# A nanobody against a Bacillaceae protein involved in ribonucleotide reduction

One lysine on a target helix touches all three CDR loops of the starting nanobody. Beyond it, the site follows the helix into a loop and a short strand. The target is a Bacillaceae protein involved in ribonucleotide reduction.

Target sequence: MLLVYMTITGNVKDFIERVDMKSHEINPTNPFHEVSEDYIVVVPSYENMITEEVSDFIDYKGNREHLLGFASSGNLNFDDLYCVNAKELSAKYSKPLIFTFEYAGTDKDLENFKKEVNKIAVSPINV

Starting nanobody: QVQLQESGGGLVQPGGSLRLSCTASESTSSILQMGWYRQISGKERELVARILTYSGSTDYSDSVKGRFTITRDNTKNTVYLQMNSLKRGDTAVYYCNAWVFRGRSSEEIWGQGTQVTVSS

Structure prediction before any mutation:
Amino acid sequence: MLLVYMTITGNVKDFIERVDMKSHEINPTNPFHEVSEDYIVVVPSYENMITEEVSDFIDYKGNREHLLGFASSGNLNFDDLYCVNAKELSAKYSKPLIFTFEYAGTDKDLENFKKEVNKIAVSPINV
Amino acid sequence: QVQLQESGGGLVQPGGSLRLSCTASESTSSILQMGWYRQISGKERELVARILTYSGSTDYSDSVKGRFTITRDNTKNTVYLQMNSLKRGDTAVYYCNAWVFRGRSSEEIWGQGTQVTVSS
């Protein structure tokens, strides 16, 4: 399982480093990087760079076929805009938003995130 | 828990029109996307049309482009499918579909389906 992420203020990067899984950072000026393994996209909640660079990555070559889902850093004080990037991406690609966490996430968030990753990595024939 | 209620199915002659509607029952969840799939007898369920909540972007299958139009009334959590120039090949059970966000995750939910029959 690969964690593909974009970070703006460092919250997502800090979360990714603590999870200690194989990861790839999307380069916002050149998102065109091919992956060959199943992955989850982890994004910040902030609206700048919302879907364009992430969508460019997902739509590049065969990457879309390996996408399993999304996760997001967010701030519950944004109400309807809470994790809006990941919500829109989840809808656009018809893949689940599996987990959200505030800021860089707590140690409990890391534990719960890993549980959700394990659930989606074991894909049953029917849901 | 969100539930989807479809209506508007029925029997129509070729060349006719129908309008399907689907209403989401709960307002405490964020509806991220609503749309329509159909299942033609003996085939797998296929996308017909969908609309994203935030951007309003729509997506249609090639077989219905130019004939079907999806619209959404966000104030009622309702999506509509206007089906024009219906063909016998459009005969199917039409399912409302939504992606909803609740708690810390999103999930896909399905309606019970409504029959559309195009026959003379």
């Amino acid at each position: 399982m690969l964690l593909v992420y974009m970070t703006i203020t460092g919250n997502v990067k800090d979360f990714i480093e603590r999870v200690d899984m194989k990861s790839h950072e999307i380069n916002p000026t050149n998102p065109f990087h091919e992956v060959s393994e199943d992955y989850i996209v982890v994004v910040p909640s902030y609206e700048n760079m919302i879907t364009e660079e992430v969508s460019d990555f997902i739509d590049y070559k065969g990457n879309r076929e390996h996408l399993l889902g999304f996760a997001s850093s967010g701030n519950l004080n944004f109400d309807d805009l809470y994790c809006v990037n990941a919500k829109e991406l989840s809808a656009k690609y018809s893949k689940p938003l599996i987990f959200t966490f505030e800021y860089a996430g707590t140690d409990k968030d890391l534990e719960n995130f890993k549980k959700e990753v394990n659930k989606i990595a074991v894909s049953p024939i029917n849901v | 828990q969100v539930q989807l209620q479809e209506s508007g199915g029925g029997l129509v002659q070729p060349g006719g029109s129908l309008r399907l509607s689907c209403t989401a029952s709960e307002s405490t969840s964020s509806i991220l996307q609503m749309g329509w799939y159909r299942q033609i007898s003996g085939k797998e369920r296929e996308l017909v049309a969908r609309i994203l909540t935030y951007s309003g972007s729509t997506d249609y299958s090639d077989s219905v482009k130019g004939r079907f139009t999806i619209t959404r009334d966000n104030t009622k959590n309702t999506v509509y499918l206007q089906m024009n120039s219906l063909k016998r090949g459009d005969t199917a059970v039409y399912y409302c579909n939504a992606w909803v966000f609740r708690g810390r995750s999103s999930e896909e939910i399905w309606g019970q389906g409504t029959q559309v029959t195009v026959s003379s």

Structures and outcomes alike come from computation, so they are plausible estimates and not measurements. Numbering runs sequentially along each chain, without an antibody scheme. Each variant is built on, and compared with, the incumbent, the best design so far.

## The helix and the neighbouring strand

What does Q33D do in CDR1, where the binder's Gln33 rests against the target's Ala91?

Result: It is predicted to impair binding, and the complex has no dependable placement. Aspartate is shorter and charged, and may suit this spot less well than a neutral amide with longer reach.

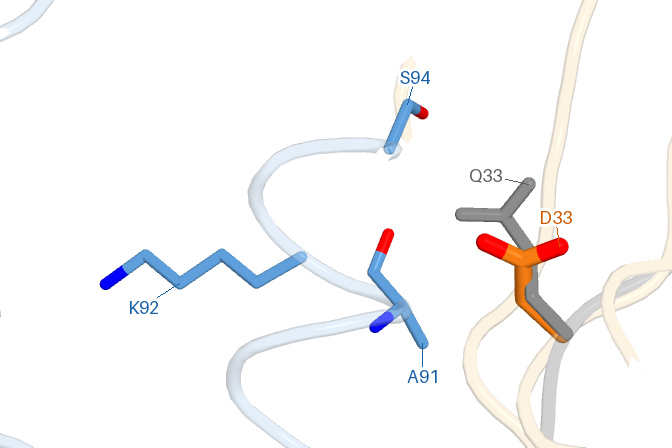
Q33D, overlaid on the incumbent's pose near target Ala91, Lys92 and Ser94, with the old side chain gray, the new one orange and target residues blue. Throughout, dashed lines are the polar contacts of just the one model drawn; the description keeps to bonds found in a majority of the models.

In CDR3, Phe101 nestles among the target's Tyr82, Lys87, Leu97 and Thr100. How does F101K fare?

Result: The modelled interface deteriorates, leaving the pose uncertain. Lysine probably cannot replace the ring's broad nonpolar surface, and it brings a positive charge toward target Lys87.

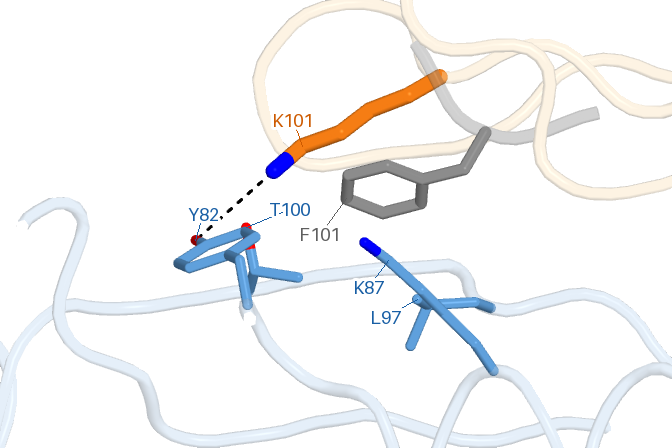
F101K with target Tyr82, Lys87, Leu97 and Thr100.

Tyr54 in CDR2 lies against the target's Val84 and Lys87 and hydrogen-bonds to the backbone of Asp80. What follows from Y54W?

Result: The variant is a poorer predicted binder, with no reliable contacts to examine. Tryptophan's rigid double ring may be too bulky for this stretch of helix.

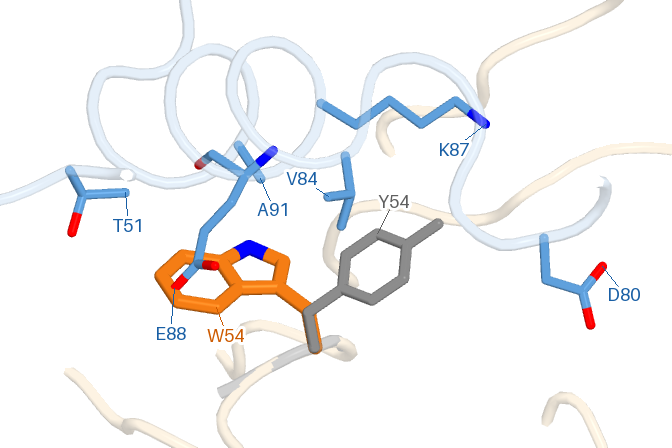
Y54W, overlaid on the incumbent's pose near target Asp80, Val84, Lys87 and Glu88.

What happens with R104A, given that CDR3's Arg104 hydrogen-bonds to the backbone of target Thr100 and forms a salt bridge with target Asp109?

Result: The nanobody is predicted to bind more weakly, and its position is unresolved. Alanine could still pair through its backbone, so the loss presumably reflects arginine's reach, charge or both.

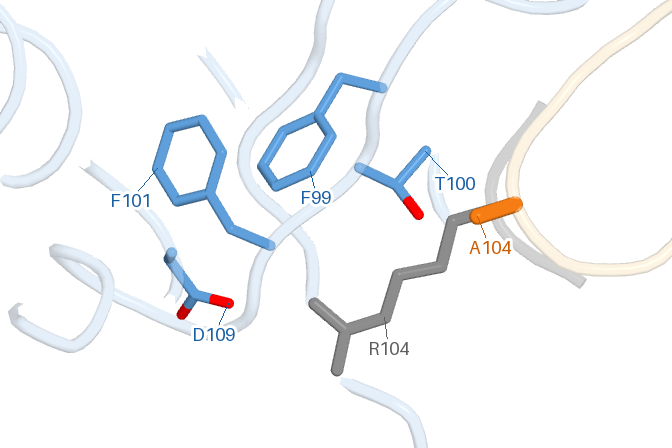
R104A with target Phe99, Thr100, Phe101 and Asp109.

## Where CDR2 and CDR3 meet the target

How does Y54K compare, replacing the tyrosine that touches target Asp80, Val84 and Lys87?

Result: Predicted binding is essentially unchanged, and the incumbent stays. Lys54 forms a salt bridge with target Glu88, while the binder's Gln33 gains hydrogen bonds to target Ser94 and the Ala91 backbone. These gains may simply offset the lost tyrosine contacts.

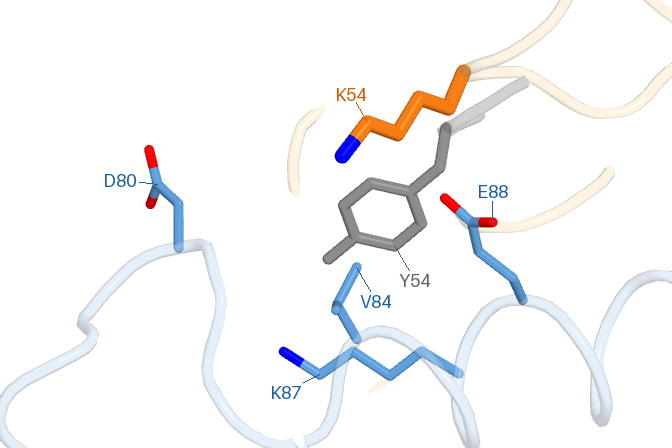
Y54K with target Asp80, Val84, Lys87 and Glu88.

Ser106 in CDR3 hydrogen-bonds to the target's Ser90 and to the backbone of Leu97, partly through its own backbone. What is the effect of S106E?

Result: The variant underperforms in silico and finds no well-defined pose. A small hydroxyl suits such close approach, whereas glutamate probably crowds the chains and partly buries a charge.

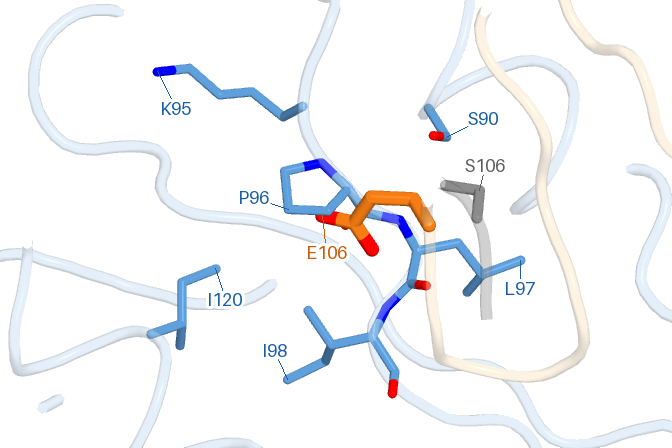
S106E, overlaid on the incumbent's pose near target Ser90, Lys95, Pro96, Leu97 and Ile98.

What about F101Q, which sets a neutral amide where the ring meets target Tyr82, Lys87, Leu97 and Thr100?

Result: This change is predicted to impair binding, and the docking is unreliable. Since glutamine is uncharged, the missing hydrophobic ring is a likelier common explanation for both Phe101 variants than repulsion.

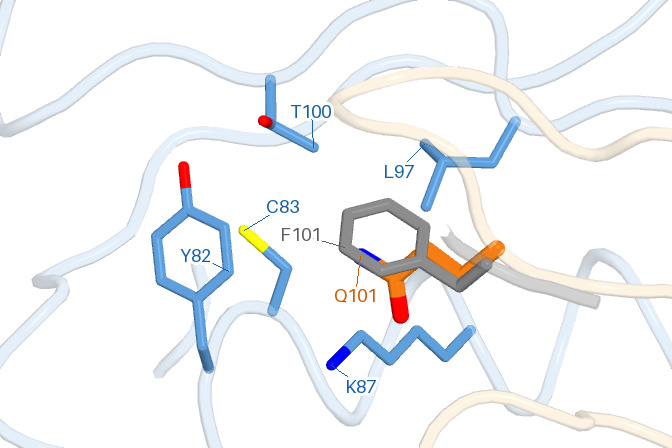
F101Q, overlaid on the incumbent's pose near target Tyr82, Lys87, Leu97 and Thr100.

Arg50 in CDR2 hydrogen-bonds to target Ser94 and the backbone of Ala91 and Lys92. It also leans on Lys92 and lies near the like-charged target Arg64. How does R50F turn out?

Result: The modelled interface deteriorates, with no trustworthy arrangement of the chains. Phenylalanine removes the like charge but cannot donate hydrogen bonds, which the exposed carbonyls at a helix end probably need.

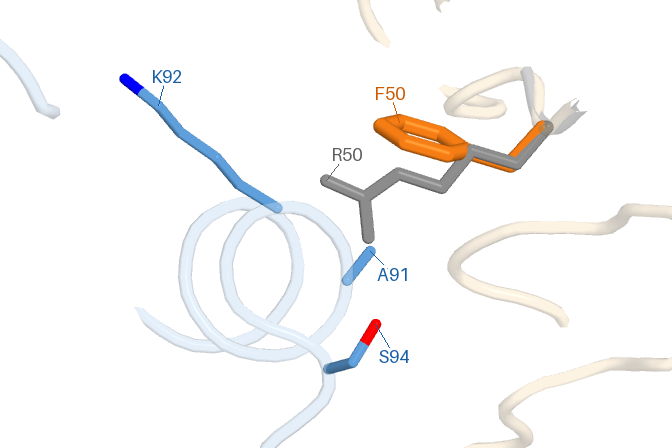
R50F, overlaid on the incumbent's pose near target Ala91, Lys92 and Ser94.

What comes of Y54M, which puts a flexible, nonpolar chain in place of the ring beside target Asp80, Val84 and Lys87?

Result: The variant is a better predicted binder and becomes the incumbent. Met54 settles against target Val84 and Glu88, without the hydrogen bond to Asp80. Taken with the tryptophan and lysine variants, this suggests that a slender chain fits the helix and does best when nonpolar.

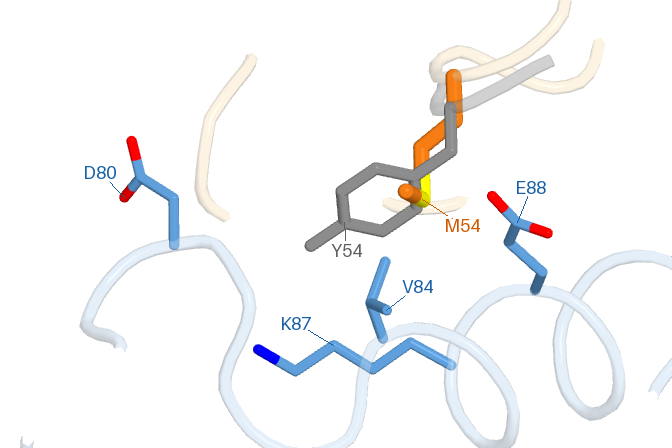
Y54M with target Asp80, Val84, Lys87 and Glu88.

With Met54 in place, what does S105V do in CDR3, where Ser105 touches the target's Ile98?

Result: It is predicted to improve binding greatly, and the incumbent now carries Y54M and S105V. Val105 still touches Ile98, and the binder's Arg104 gains contact with target Tyr82. Valine probably matches isoleucine's greasy surface better, and its preference for an extended backbone may steady CDR3 along the target strand.

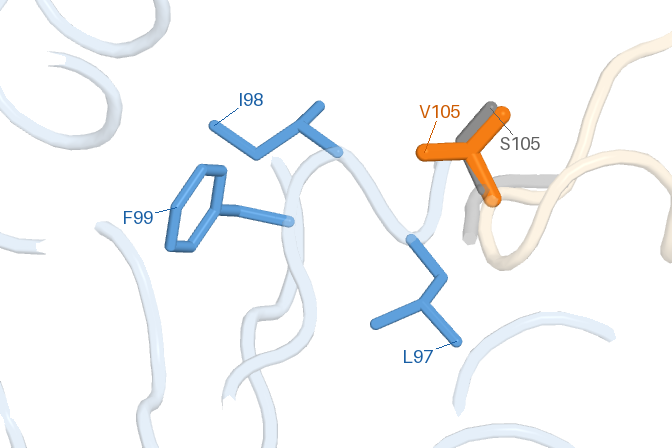
S105V with target Leu97, Ile98 and Phe99.

## CDR1 and CDR2 along the helix

In this incumbent, Gln33 hydrogen-bonds to target Ser94 and the backbone of Ala91. How does Q33I perform?

Result: The nanobody is predicted to bind much more weakly, and it cannot be placed with confidence. Isoleucine's side chain can make neither hydrogen bond, which probably explains the loss.

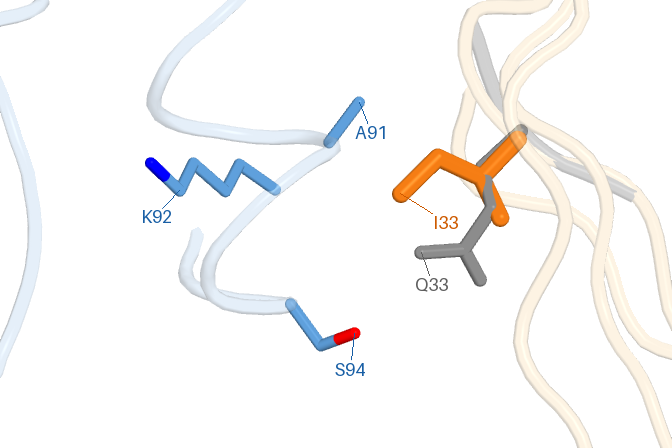
Q33I, overlaid on the incumbent's pose near target Ala91, Lys92 and Ser94.

Leu32 in CDR1 sits against the target's Lys87. What does L32K bring?

Result: The modelled interface deteriorates sharply, and the pose is in doubt. Leucine presumably fits the hydrocarbon stem of Lys87, while a second lysine gives up that shape and may be repelled.

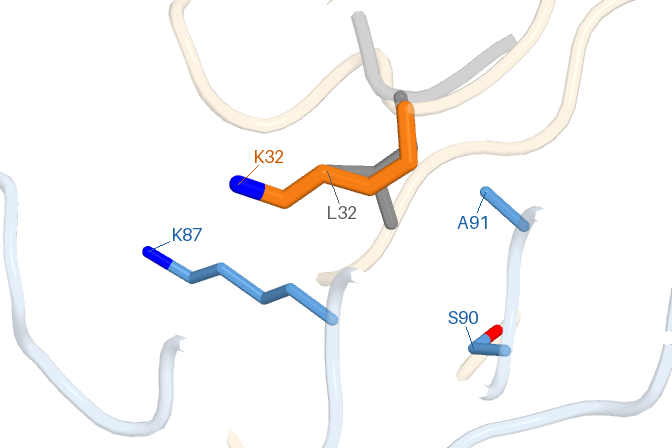
L32K, overlaid on the incumbent's pose near target Lys87, Ser90 and Ala91.

How does L52F fare in CDR2, where Leu52 covers the target's Ala91 and Lys92?

Result: It underperforms in silico. Phe52 touches the same residues, but the binder's Gln33 loses its hydrogen bond to target Ser94, and Met54 loses contact with target Glu88. The larger ring seems to nudge its neighbours out of position.

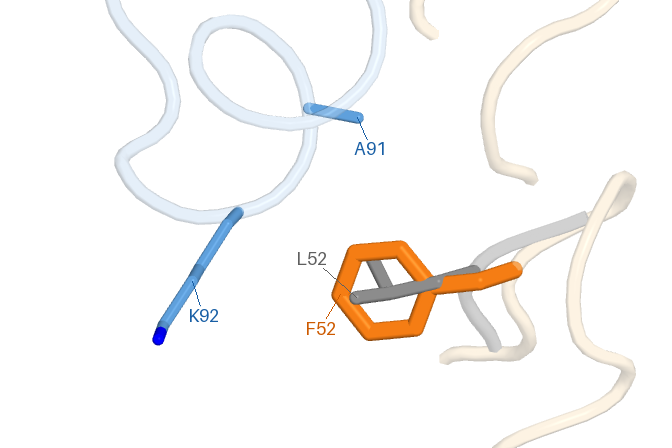
L52F with target Ala91 and Lys92.

What is the effect of L32F, an aromatic replacement for the leucine beside target Lys87?

Result: The variant is a far poorer predicted binder, without a credible pose. As phenylalanine is also nonpolar, leucine's size and shape appear to matter, beyond hydrophobicity alone.

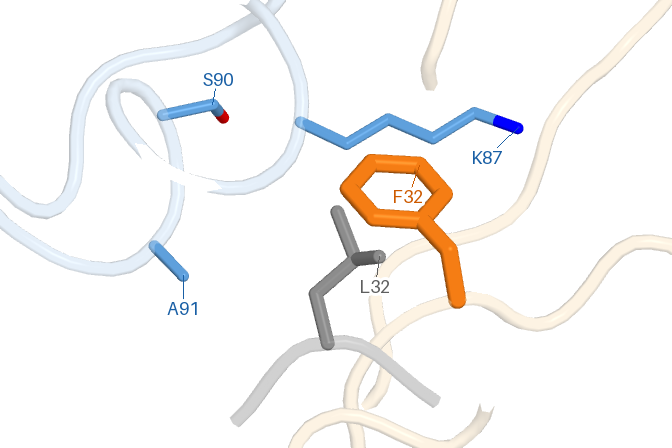
L32F with target Lys87, Ser90 and Ala91.

And Q33F, which puts a ring where Gln33 hydrogen-bonds to target Ala91 and Ser94?

Result: The change is predicted to impair binding severely, and the binding mode is unclear. Phenylalanine adds bulk and cannot make those bonds. Together, the variants at this position suggest a need for a neutral hydrogen-bonding side chain.

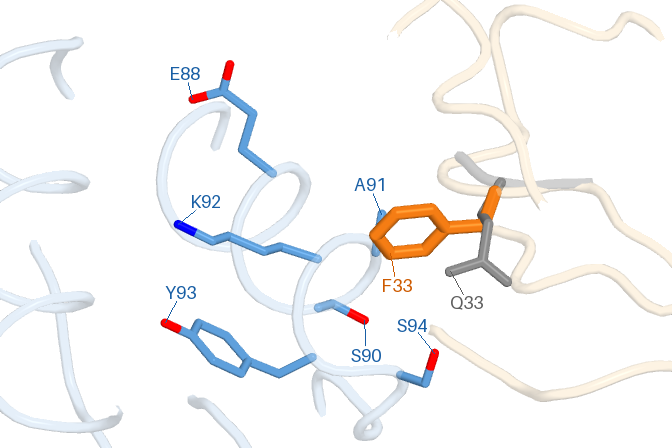
Q33F, overlaid on the incumbent's pose near target Glu88, Ser90, Ala91, Lys92, Tyr93 and Ser94.

## The whole interface

The best design carries Y54M and S105V. It is predicted to bind much more tightly than the starting nanobody, although its modelled interface is only moderately certain.

Final nanobody: QVQLQESGGGLVQPGGSLRLSCTASESTSSILQMGWYRQISGKERELVARILTMSGSTDYSDSVKGRFTITRDNTKNTVYLQMNSLKRGDTAVYYCNAWVFRGRVSEEIWGQGTQVTVSS

In this model, Met54 lies against target Lys87 and Glu88. Arg104 touches target Leu76 and Tyr82 and keeps a backbone hydrogen bond to Thr100, but the Asp109 salt bridge is absent.

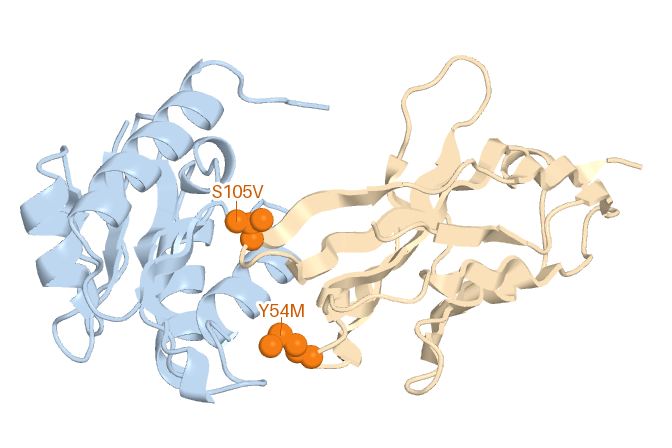
The final complex, with the target pale blue, the binder pale orange and the side chains that differ from the start as orange spheres.

## What this target wants

Along the target helix, the predictions favor medium-sized nonpolar side chains on the binder: Leu32 against Lys87, Leu52 over Ala91 and Lys92, and Met54 beside Glu88. Where the helix ends, they favor hydrogen-bond donors, with the binder's Gln33 and Arg50 reaching the target's backbone and Ser94.

In CDR3, they favor the Phe101 ring among target Tyr82, Lys87 and Leu97, a long Arg104 near Thr100, and a small Ser106 beside Ser90 and Leu97. Hydrophobic Val105 against target Ile98 gives the largest predicted gain. The binder's Trp99 lies over target Ser94, Lys95 and Pro96, but its importance is untested.

The predictions argue against extra aromatic bulk at binder positions 32, 52 and 54, nonpolar replacements at 33 and 50, and polar ones at 101. They also disfavor acids at 33 and 106, lysine at 32, and trimming Arg104 to alanine.